Client: We begin with two sequences.
The target, I-Kappa-B like protein N3: MERADNSNLEMLLETDWQLHQVYTGENIFFVIAKLGWLKTLHTLNVLIDEEIKPWLQQRNKLGDTCIHVAALANRGKQAIQLIEKLVEYGANLNTRRNCNGDTVLDIAVKNKDHELTVWLWKQPSINLQTEKFFHYVMDQMKLKESQENKMEILEAYMMQLFK
The starting binder, a 63-residue minibinder: NSSDDEDAAEQLAVFALFLDRQVEKGKISAEEAAEMKAEFARSRGSGLFELMLRFARRMKKNQ

The predicted pose of the binder on its target:
Amino acid sequence: MERADNSNLEMLLETDWQLHQVYTGENIFFVIAKLGWLKTLHTLNVLIDEEIKPWLQQRNKLGDTCIHVAALANRGKQAIQLIEKLVEYGANLNTRRNCNGDTVLDIAVKNKDHELTVWLWKQPSINLQTEKFFHYVMDQMKLKESQENKMEILEAYMMQLFK
Amino acid sequence: NSSDDEDAAEQLAVFALFLDRQVEKGKISAEEAAEMKAEFARSRGSGLFELMLRFARRMKKNQ
């Protein structure tokens, strides 16, 4: 679990990120996302400027952004809080992985991360037009016992497909 | 498998009811609803995602 101490931040600030990126393809946001260092991510807010914001869009050697890594390495509220802060700093929710074209929404669905999936569904900029999310909605309708509740889900989905 | 058939039948029933409600609201005609129901039934559910995308796109344009 992340400790709110200076050793994590000091290690990150002392790292030669240019060299690290050459060898790994990953910048500071990837490390934070992978390790779930939410408190450290909050502390970085004072350092986020126009020079560093493009780092939020960078892809590692697998073609993943820090958003993808956050959803792959974390679940539920932890993933939500990391992703929410990364998006607040300027990360793109809709970037597709190079390996299979999955968005972070697709990752959440494949991982059966219901809490993250629902949170992503509510985001204003989210692209809901993926087949994996369609199947998630169908599965959620199946779980409802009443036709009225199934219809509520379907109507919400249909009205939001083209936000 | 009987579970897959049951899932497809349920999806058709809920989508058909959704379309009927859009007819009642005046958003589409009864003929349009019948065409979409028939297209979905012919596809046996495999094309429902793309059908829903087309319908949602049409509804967005009409706003």
Where on the target does this binder sit?

Consultant: On a surface built mostly from target helices, running from Glu131 to Leu161, with loop residues Gln129, Thr130 and Phe162 at the edge. Much of it is greasy: Phe134, Met138, Met141, Met151, Leu154, Met158. Charged target residues lie among these, notably Lys142, Lys150 and Glu155. The binder uses two helices. Helix 1 brings Asp7, Glu10, Gln11, Val14, Leu17, Phe18 and Arg21; helix 3 brings Leu48, Phe49, Met52, Leu53, Phe55, Ala56, Arg57 and Lys60.

Client: How far can I trust what you say about binding?

Consultant: Treat it as prediction. The structures are modelled, and every effect on binding comes from a computed interface score, with no experiment behind it.

Client: Then helix 1 first. Leu17 rests against the target's Met151. After L17F, is predicted binding going down?

Consultant: Yes, it goes down, and by a large margin. The model no longer places the binder with confidence, so there are no new contacts to read. Phenylalanine is bulkier than leucine, and perhaps the space is too tight for it. Leu17 stays.

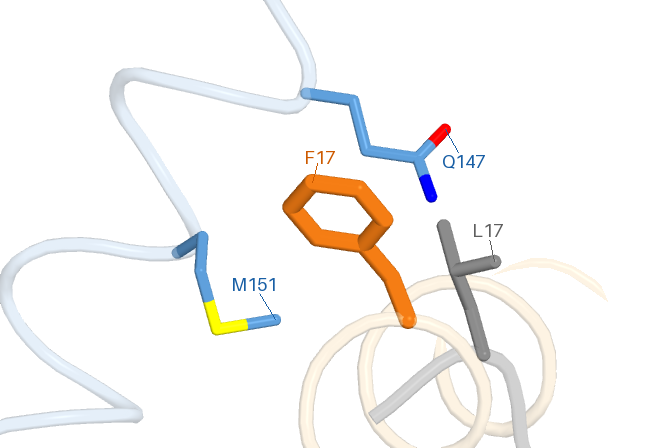
Close-up of L17F, with the old side chain gray, the new one orange, and target residues Gln147 and Met151 blue. The close-ups each come from a single predicted structure, whose polar contacts are dashed; the description keeps to bonds found in a majority of the models.

Client: Same position, another ring: L17Y. What is the predicted effect on complex formation?

Consultant: Complex formation is predicted to be disfavoured, though less drastically than with phenylalanine. Tyr17 keeps Met151 and adds the target's Gln147, so contact count is not the problem. Bulk may again be the cost. The current lead is unchanged.

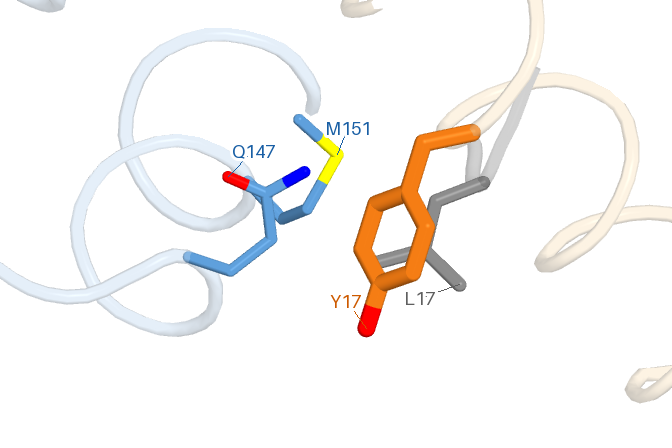
Close-up of L17Y beside target residues Gln147 and Met151.

Client: Glu10 forms a salt bridge with the target's Lys150. Would E10Q leave the binder binding any differently from the current lead?

Consultant: No, essentially no differently, by prediction. Gln10 makes only light contact with the target's Gln147 and Lys150. The substitution removes the negative charge but keeps a polar chain of similar size, which suggests this salt bridge contributes little by itself. Glu10 is kept.

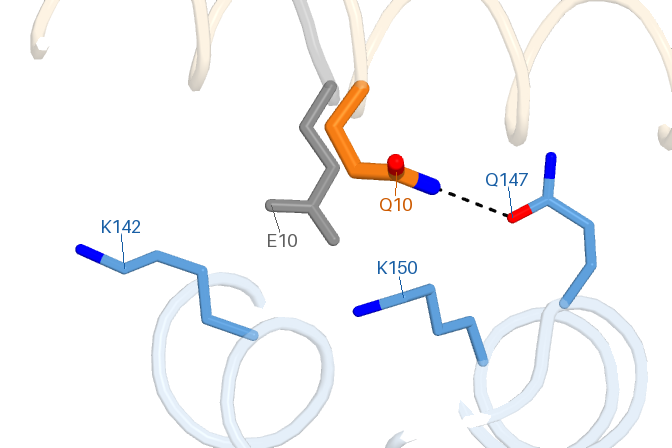
Close-up of E10Q with target residues Lys142, Gln147 and Lys150.

Client: Val14 sits against the target's Met141 and Lys150. After V14A, does predicted binding go down?

Consultant: No, it stays level. Ala14 only grazes the target's Met141, Met151 and Leu154. Alanine is smaller but still nonpolar, so the greasy character survives, and the lost bulk seems affordable here. Val14 remains in the current lead.

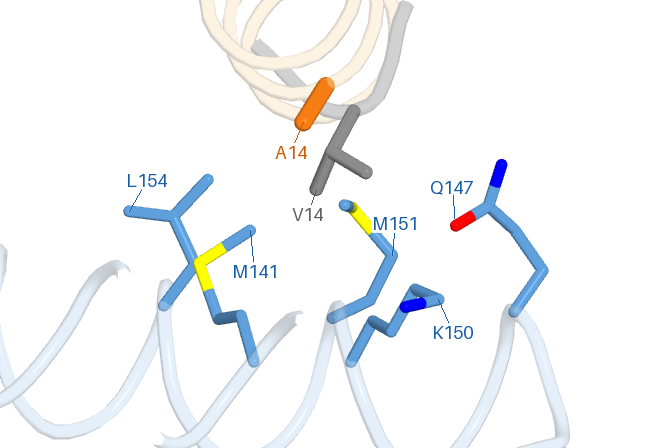
Close-up of V14A with target residues Met141, Gln147, Lys150, Met151 and Leu154.

Client: Lys25 has only a light touch on the target's Glu155. Predict the outcome of K25H on complex formation.

Consultant: Complex formation is predicted to be strongly disfavoured, and the variant has no reliable modelled placement. Histidine is shorter than lysine and mostly uncharged at neutral pH, so it may answer Glu155's negative charge less well. Still, so light a contact does not explain so large a drop. Lys25 stays.

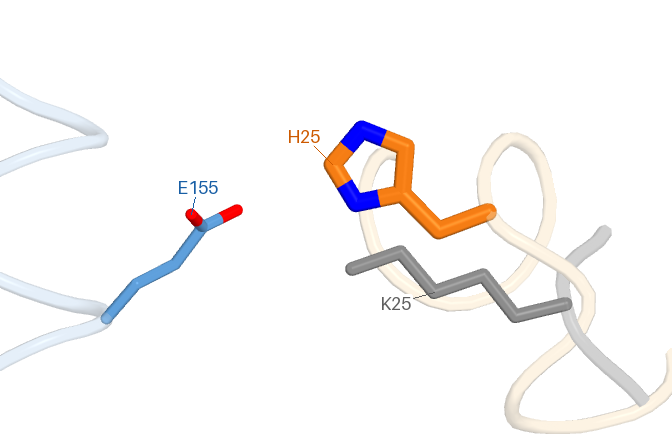
Close-up of K25H near target residue Glu155.

Client: Over to helix 3. Met52 reaches the target's Phe134, Met138, Leu154 and Met158. Would M52K bind any differently from the current lead?

Consultant: Yes, far more weakly, according to the prediction, and the pose becomes uncertain. The likely reason is plain: lysine brings a positive charge into a cluster of nonpolar target side chains. Met52 is retained.

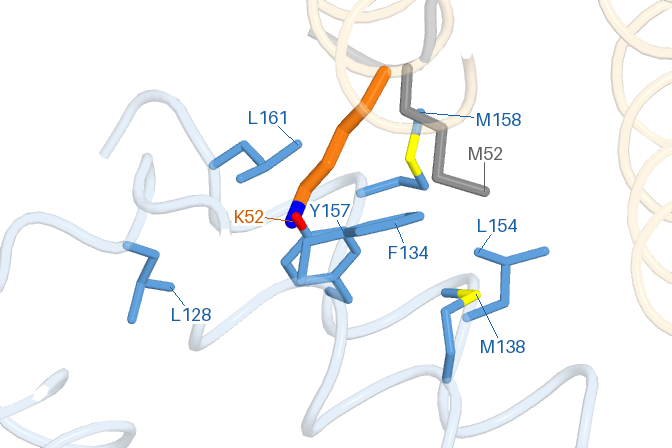
Close-up of M52K, the variant laid onto the earlier design's pose, with target residues Leu128, Phe134, Met138, Leu154, Tyr157, Met158 and Leu161.

Client: Ser3, near the start of helix 1, has no lasting contact with the target. After S3N, is predicted binding going down?

Consultant: No, it stays level. Asn3 finds no steady target contact either. One small polar residue replaces another away from the interface, so little change is unsurprising. The current lead keeps Ser3.

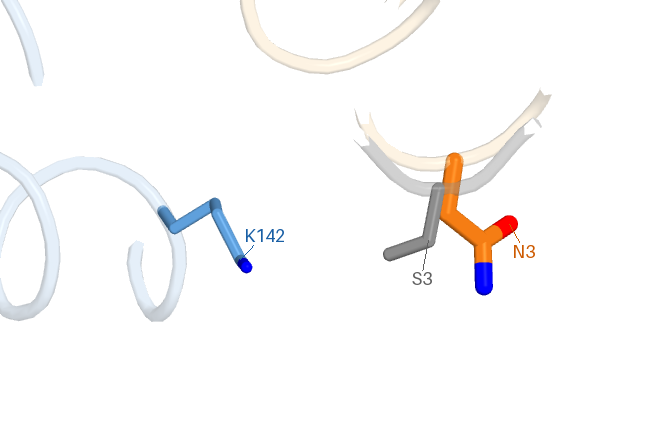
Close-up of S3N, with target residue Lys142 drawn.

Client: Back to Lys25 and its slight contact with the target's Glu155. What does K25V do to complex formation?

Consultant: It is predicted to be disfavoured, again by a wide margin, with no trustworthy pose. Valine has no charge to offer Glu155. Two different replacements now fail here in the model, which fits a role for lysine's positive charge, though the contact still looks too faint to account for all of it. Lys25 stays.

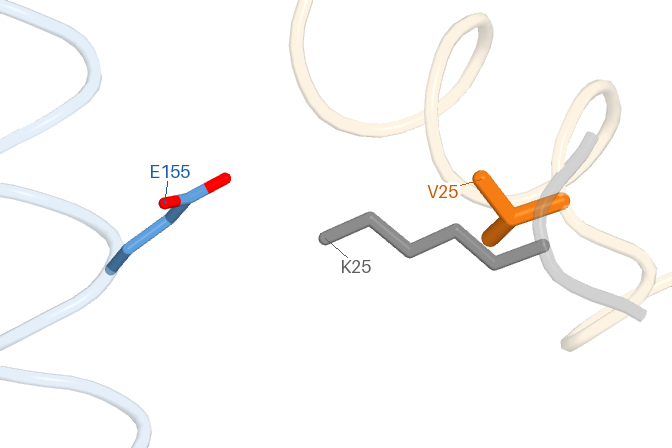
Close-up of K25V near target residue Glu155.

Client: Phe18 lies against the target's Met151, Leu154, Glu155 and Met158. Would F18L leave binding any different from the current lead?

Consultant: Yes, much weaker, by prediction, and the model loses its confident placement. Leucine is nonpolar too, but it is smaller and lacks the aromatic ring, so it probably fills this greasy patch less completely. Phe18 is kept.

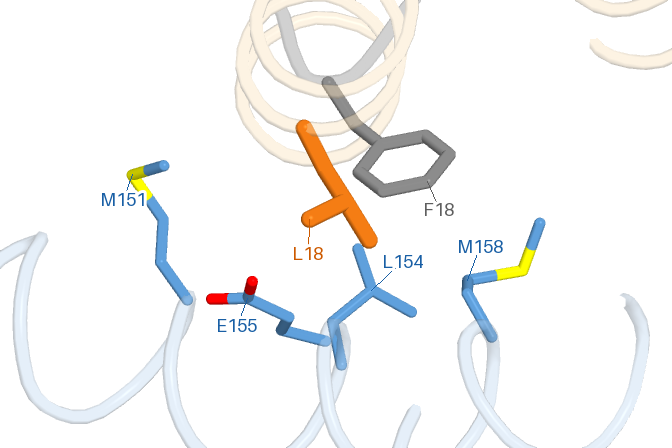
Close-up of F18L with target residues Met151, Leu154, Glu155 and Met158.

Client: Glu10 again, with its salt bridge to the target's Lys150. After E10D, does predicted binding go down?

Consultant: No, it stays level. Asp10 has no steady target contact. It keeps the charge on a shorter chain, which may not reach Lys150. As with glutamine, losing the salt bridge costs little in the prediction. Glu10 remains.

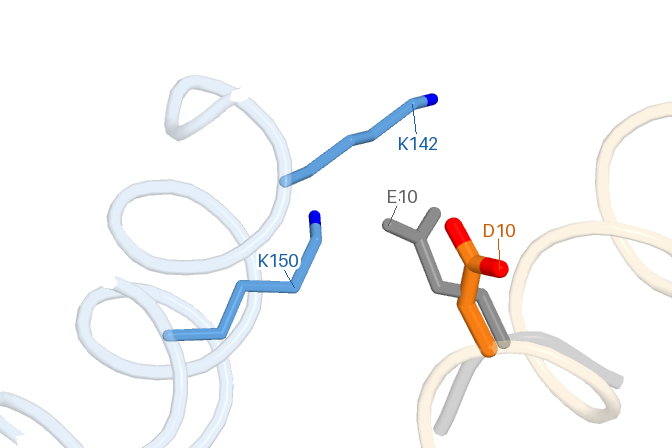
Close-up of E10D with target residues Lys142 and Lys150.

Client: Phe49, on helix 3, covers the target's Gln129, Thr130, Glu131 and Phe134. Predict the outcome of F49E.

Consultant: Complex formation is predicted to be heavily disfavoured, and no dependable pose emerges. Glutamate swaps a greasy ring for a negative charge close to the target's own Glu131, so repulsion and lost nonpolar contact are both plausible. Phe49 stays.

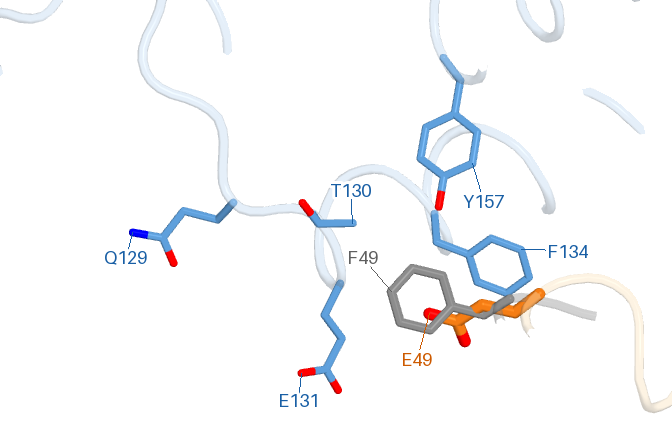
Close-up of F49E with target residues Gln129, Thr130, Glu131, Phe134 and Tyr157.

Client: One more at Glu10, the partner of the target's Lys150: E10G. Would it bind any differently from the current lead?

Consultant: Yes, far more weakly, as predicted, and the modelled complex is no longer confident. Lost contact alone is a poor explanation, since aspartate also gave up the salt bridge at no cost. Glycine is known to loosen helices, and that is the likelier trouble. Glu10 is retained.

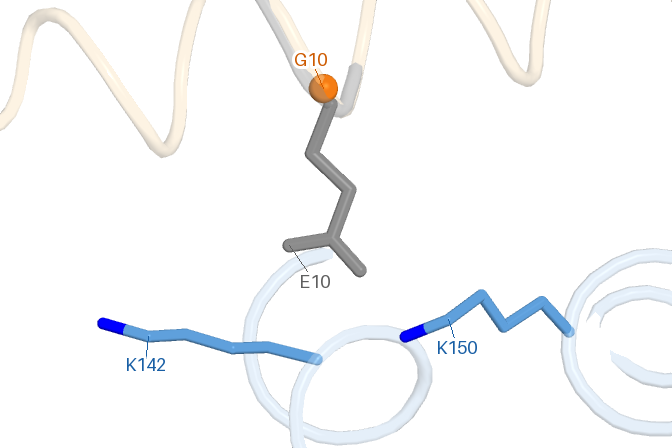
Close-up of E10G, the variant laid onto the earlier design's pose, with target residues Lys142 and Lys150.

Client: Gln11 sits against the target's Met138. After Q11F, is predicted binding going down?

Consultant: No, it goes up instead, and Q11F becomes the current lead. Phe11 reaches the target's Phe134, Met138, Met141 and Leu154, and the binder's Phe15 now meets Leu154. Met52 gives up Met138 and Leu154 in exchange. A nonpolar side chain probably suits this greasy stretch better than a polar one.

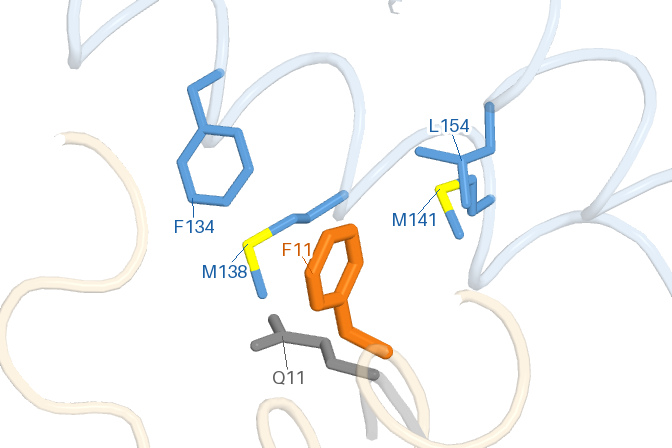
Close-up of Q11F with target residues Phe134, Met138, Met141 and Leu154.

Client: With Phe11 in place, Leu17 only brushes the target's Gln147 and Met151. What does L17M do to complex formation?

Consultant: It is predicted to leave complex formation unaffected. Met17 settles more firmly against the same two residues, yet gains nothing overall. Methionine is nonpolar and flexible, so it seems to be an acceptable stand-in. The current lead keeps Leu17.

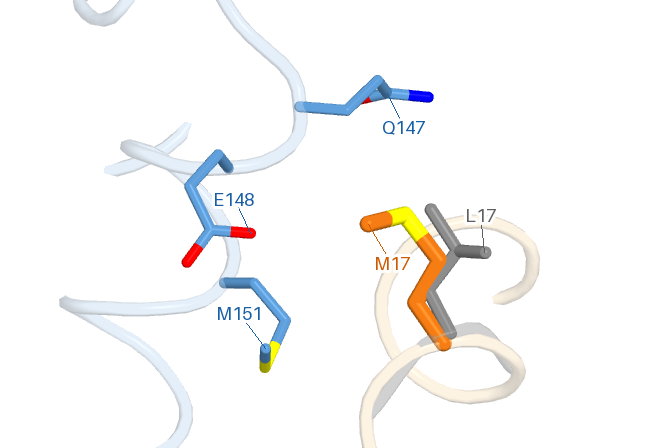
Close-up of L17M with target residues Gln147, Glu148 and Met151.

Client: Met59, on helix 3, has no steady contact with the target. Would M59P bind any differently from the current lead?

Consultant: Yes, more weakly, by prediction. Pro59 touches nothing on the target either, so the harm is presumably indirect: proline tends to disrupt helices, and this helix carries many of the contacts. Met59 stays.

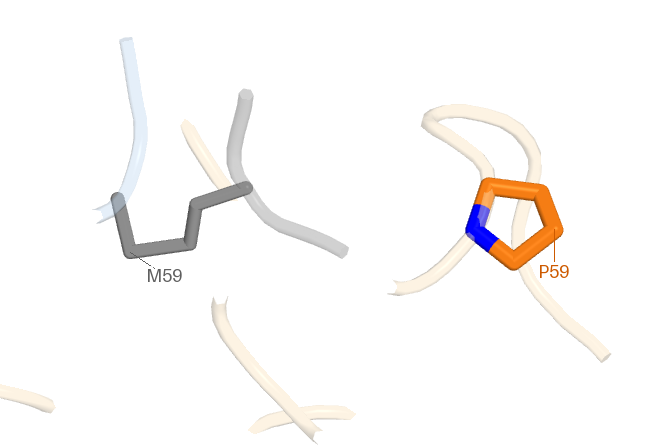
Close-up of M59P, the old binder laid onto the new pose, with no target residue close enough to be drawn.

Client: Phe49 still covers the target's Gln129, Thr130, Glu131 and Phe134. After F49L, does predicted binding go down?

Consultant: Yes, it goes down, though less severely than with glutamate. Leu49 keeps Thr130, Glu131 and Phe134 but loses Gln129. Leucine preserves the greasy character without the ring's size, which may be why the loss is milder. Phe49 is kept.

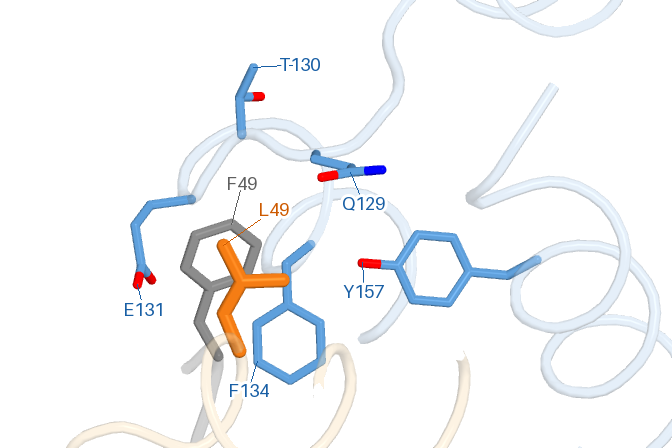
Close-up of F49L with target residues Gln129, Thr130, Glu131, Phe134 and Tyr157.

Client: Phe11 now touches the target's Phe134, Met138, Met141 and Leu154. Predict the outcome of F11L.

Consultant: Complex formation is predicted to be favoured, and F11L becomes the current lead. Leu11 itself touches less, only Met138 and Met141. Elsewhere, the binder's Gln22 gains a hydrogen bond to the target's Glu155, while Met52 loses Tyr157 and Phe55 loses Met158. These contacts do not clearly explain the gain; leucine's smaller size may let the helices settle better.

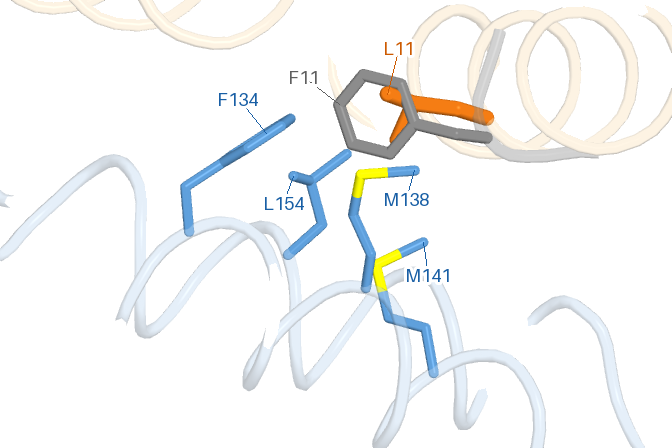
Close-up of F11L with target residues Phe134, Met138, Met141 and Leu154.

Client: So which design finishes best overall?

Consultant: That last variant. It differs from the start only at position 11, where glutamine has become leucine, and it is predicted to bind far better than the starting design.
The final binder: NSSDDEDAAELLAVFALFLDRQVEKGKISAEEAAEMKAEFARSRGSGLFELMLRFARRMKKNQ

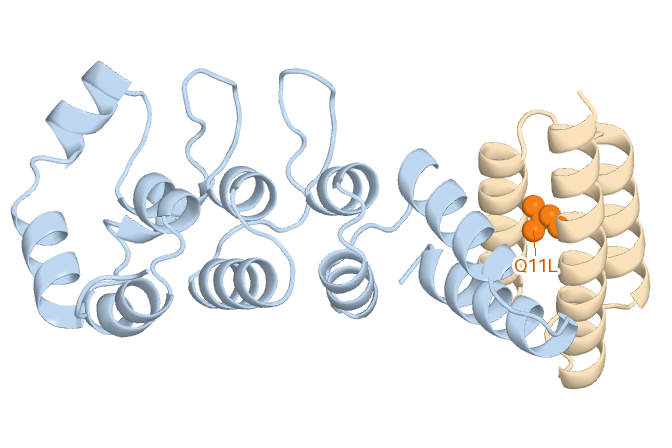
The whole final complex, target pale blue and binder pale orange, with the side chain that differs from the start shown as orange spheres.

Client: What, then, does this target want from a binder?

Consultant: The predictions favor a nonpolar face across two helices, with charges at its rim. At position 11, facing the target's Met138 and Met141, leucine is favored over phenylalanine, and both over glutamine. Position 17, by Met151, accepts leucine or methionine but not the aromatic rings tried. Position 14 tolerates valine or alanine.

Phenylalanine is favored at 18 and 49, where leucine does worse, and a charge at 49 worse still. Met52 should stay nonpolar; lysine there is strongly disfavored.

Near the target's Glu155, keep Lys25, although its light contact in the early models leaves the size of its effect unexplained. At position 10, glutamate, glutamine and aspartate score alike, so the salt bridge to Lys150 looks optional, but glycine should be avoided. So should proline at 59, even without target contact, probably because the helix must hold its shape. Leu53, Ala56, Arg57 and Lys60 also line the modelled interface, around Leu161 and Phe162, but no substitution tests them, so their importance remains open.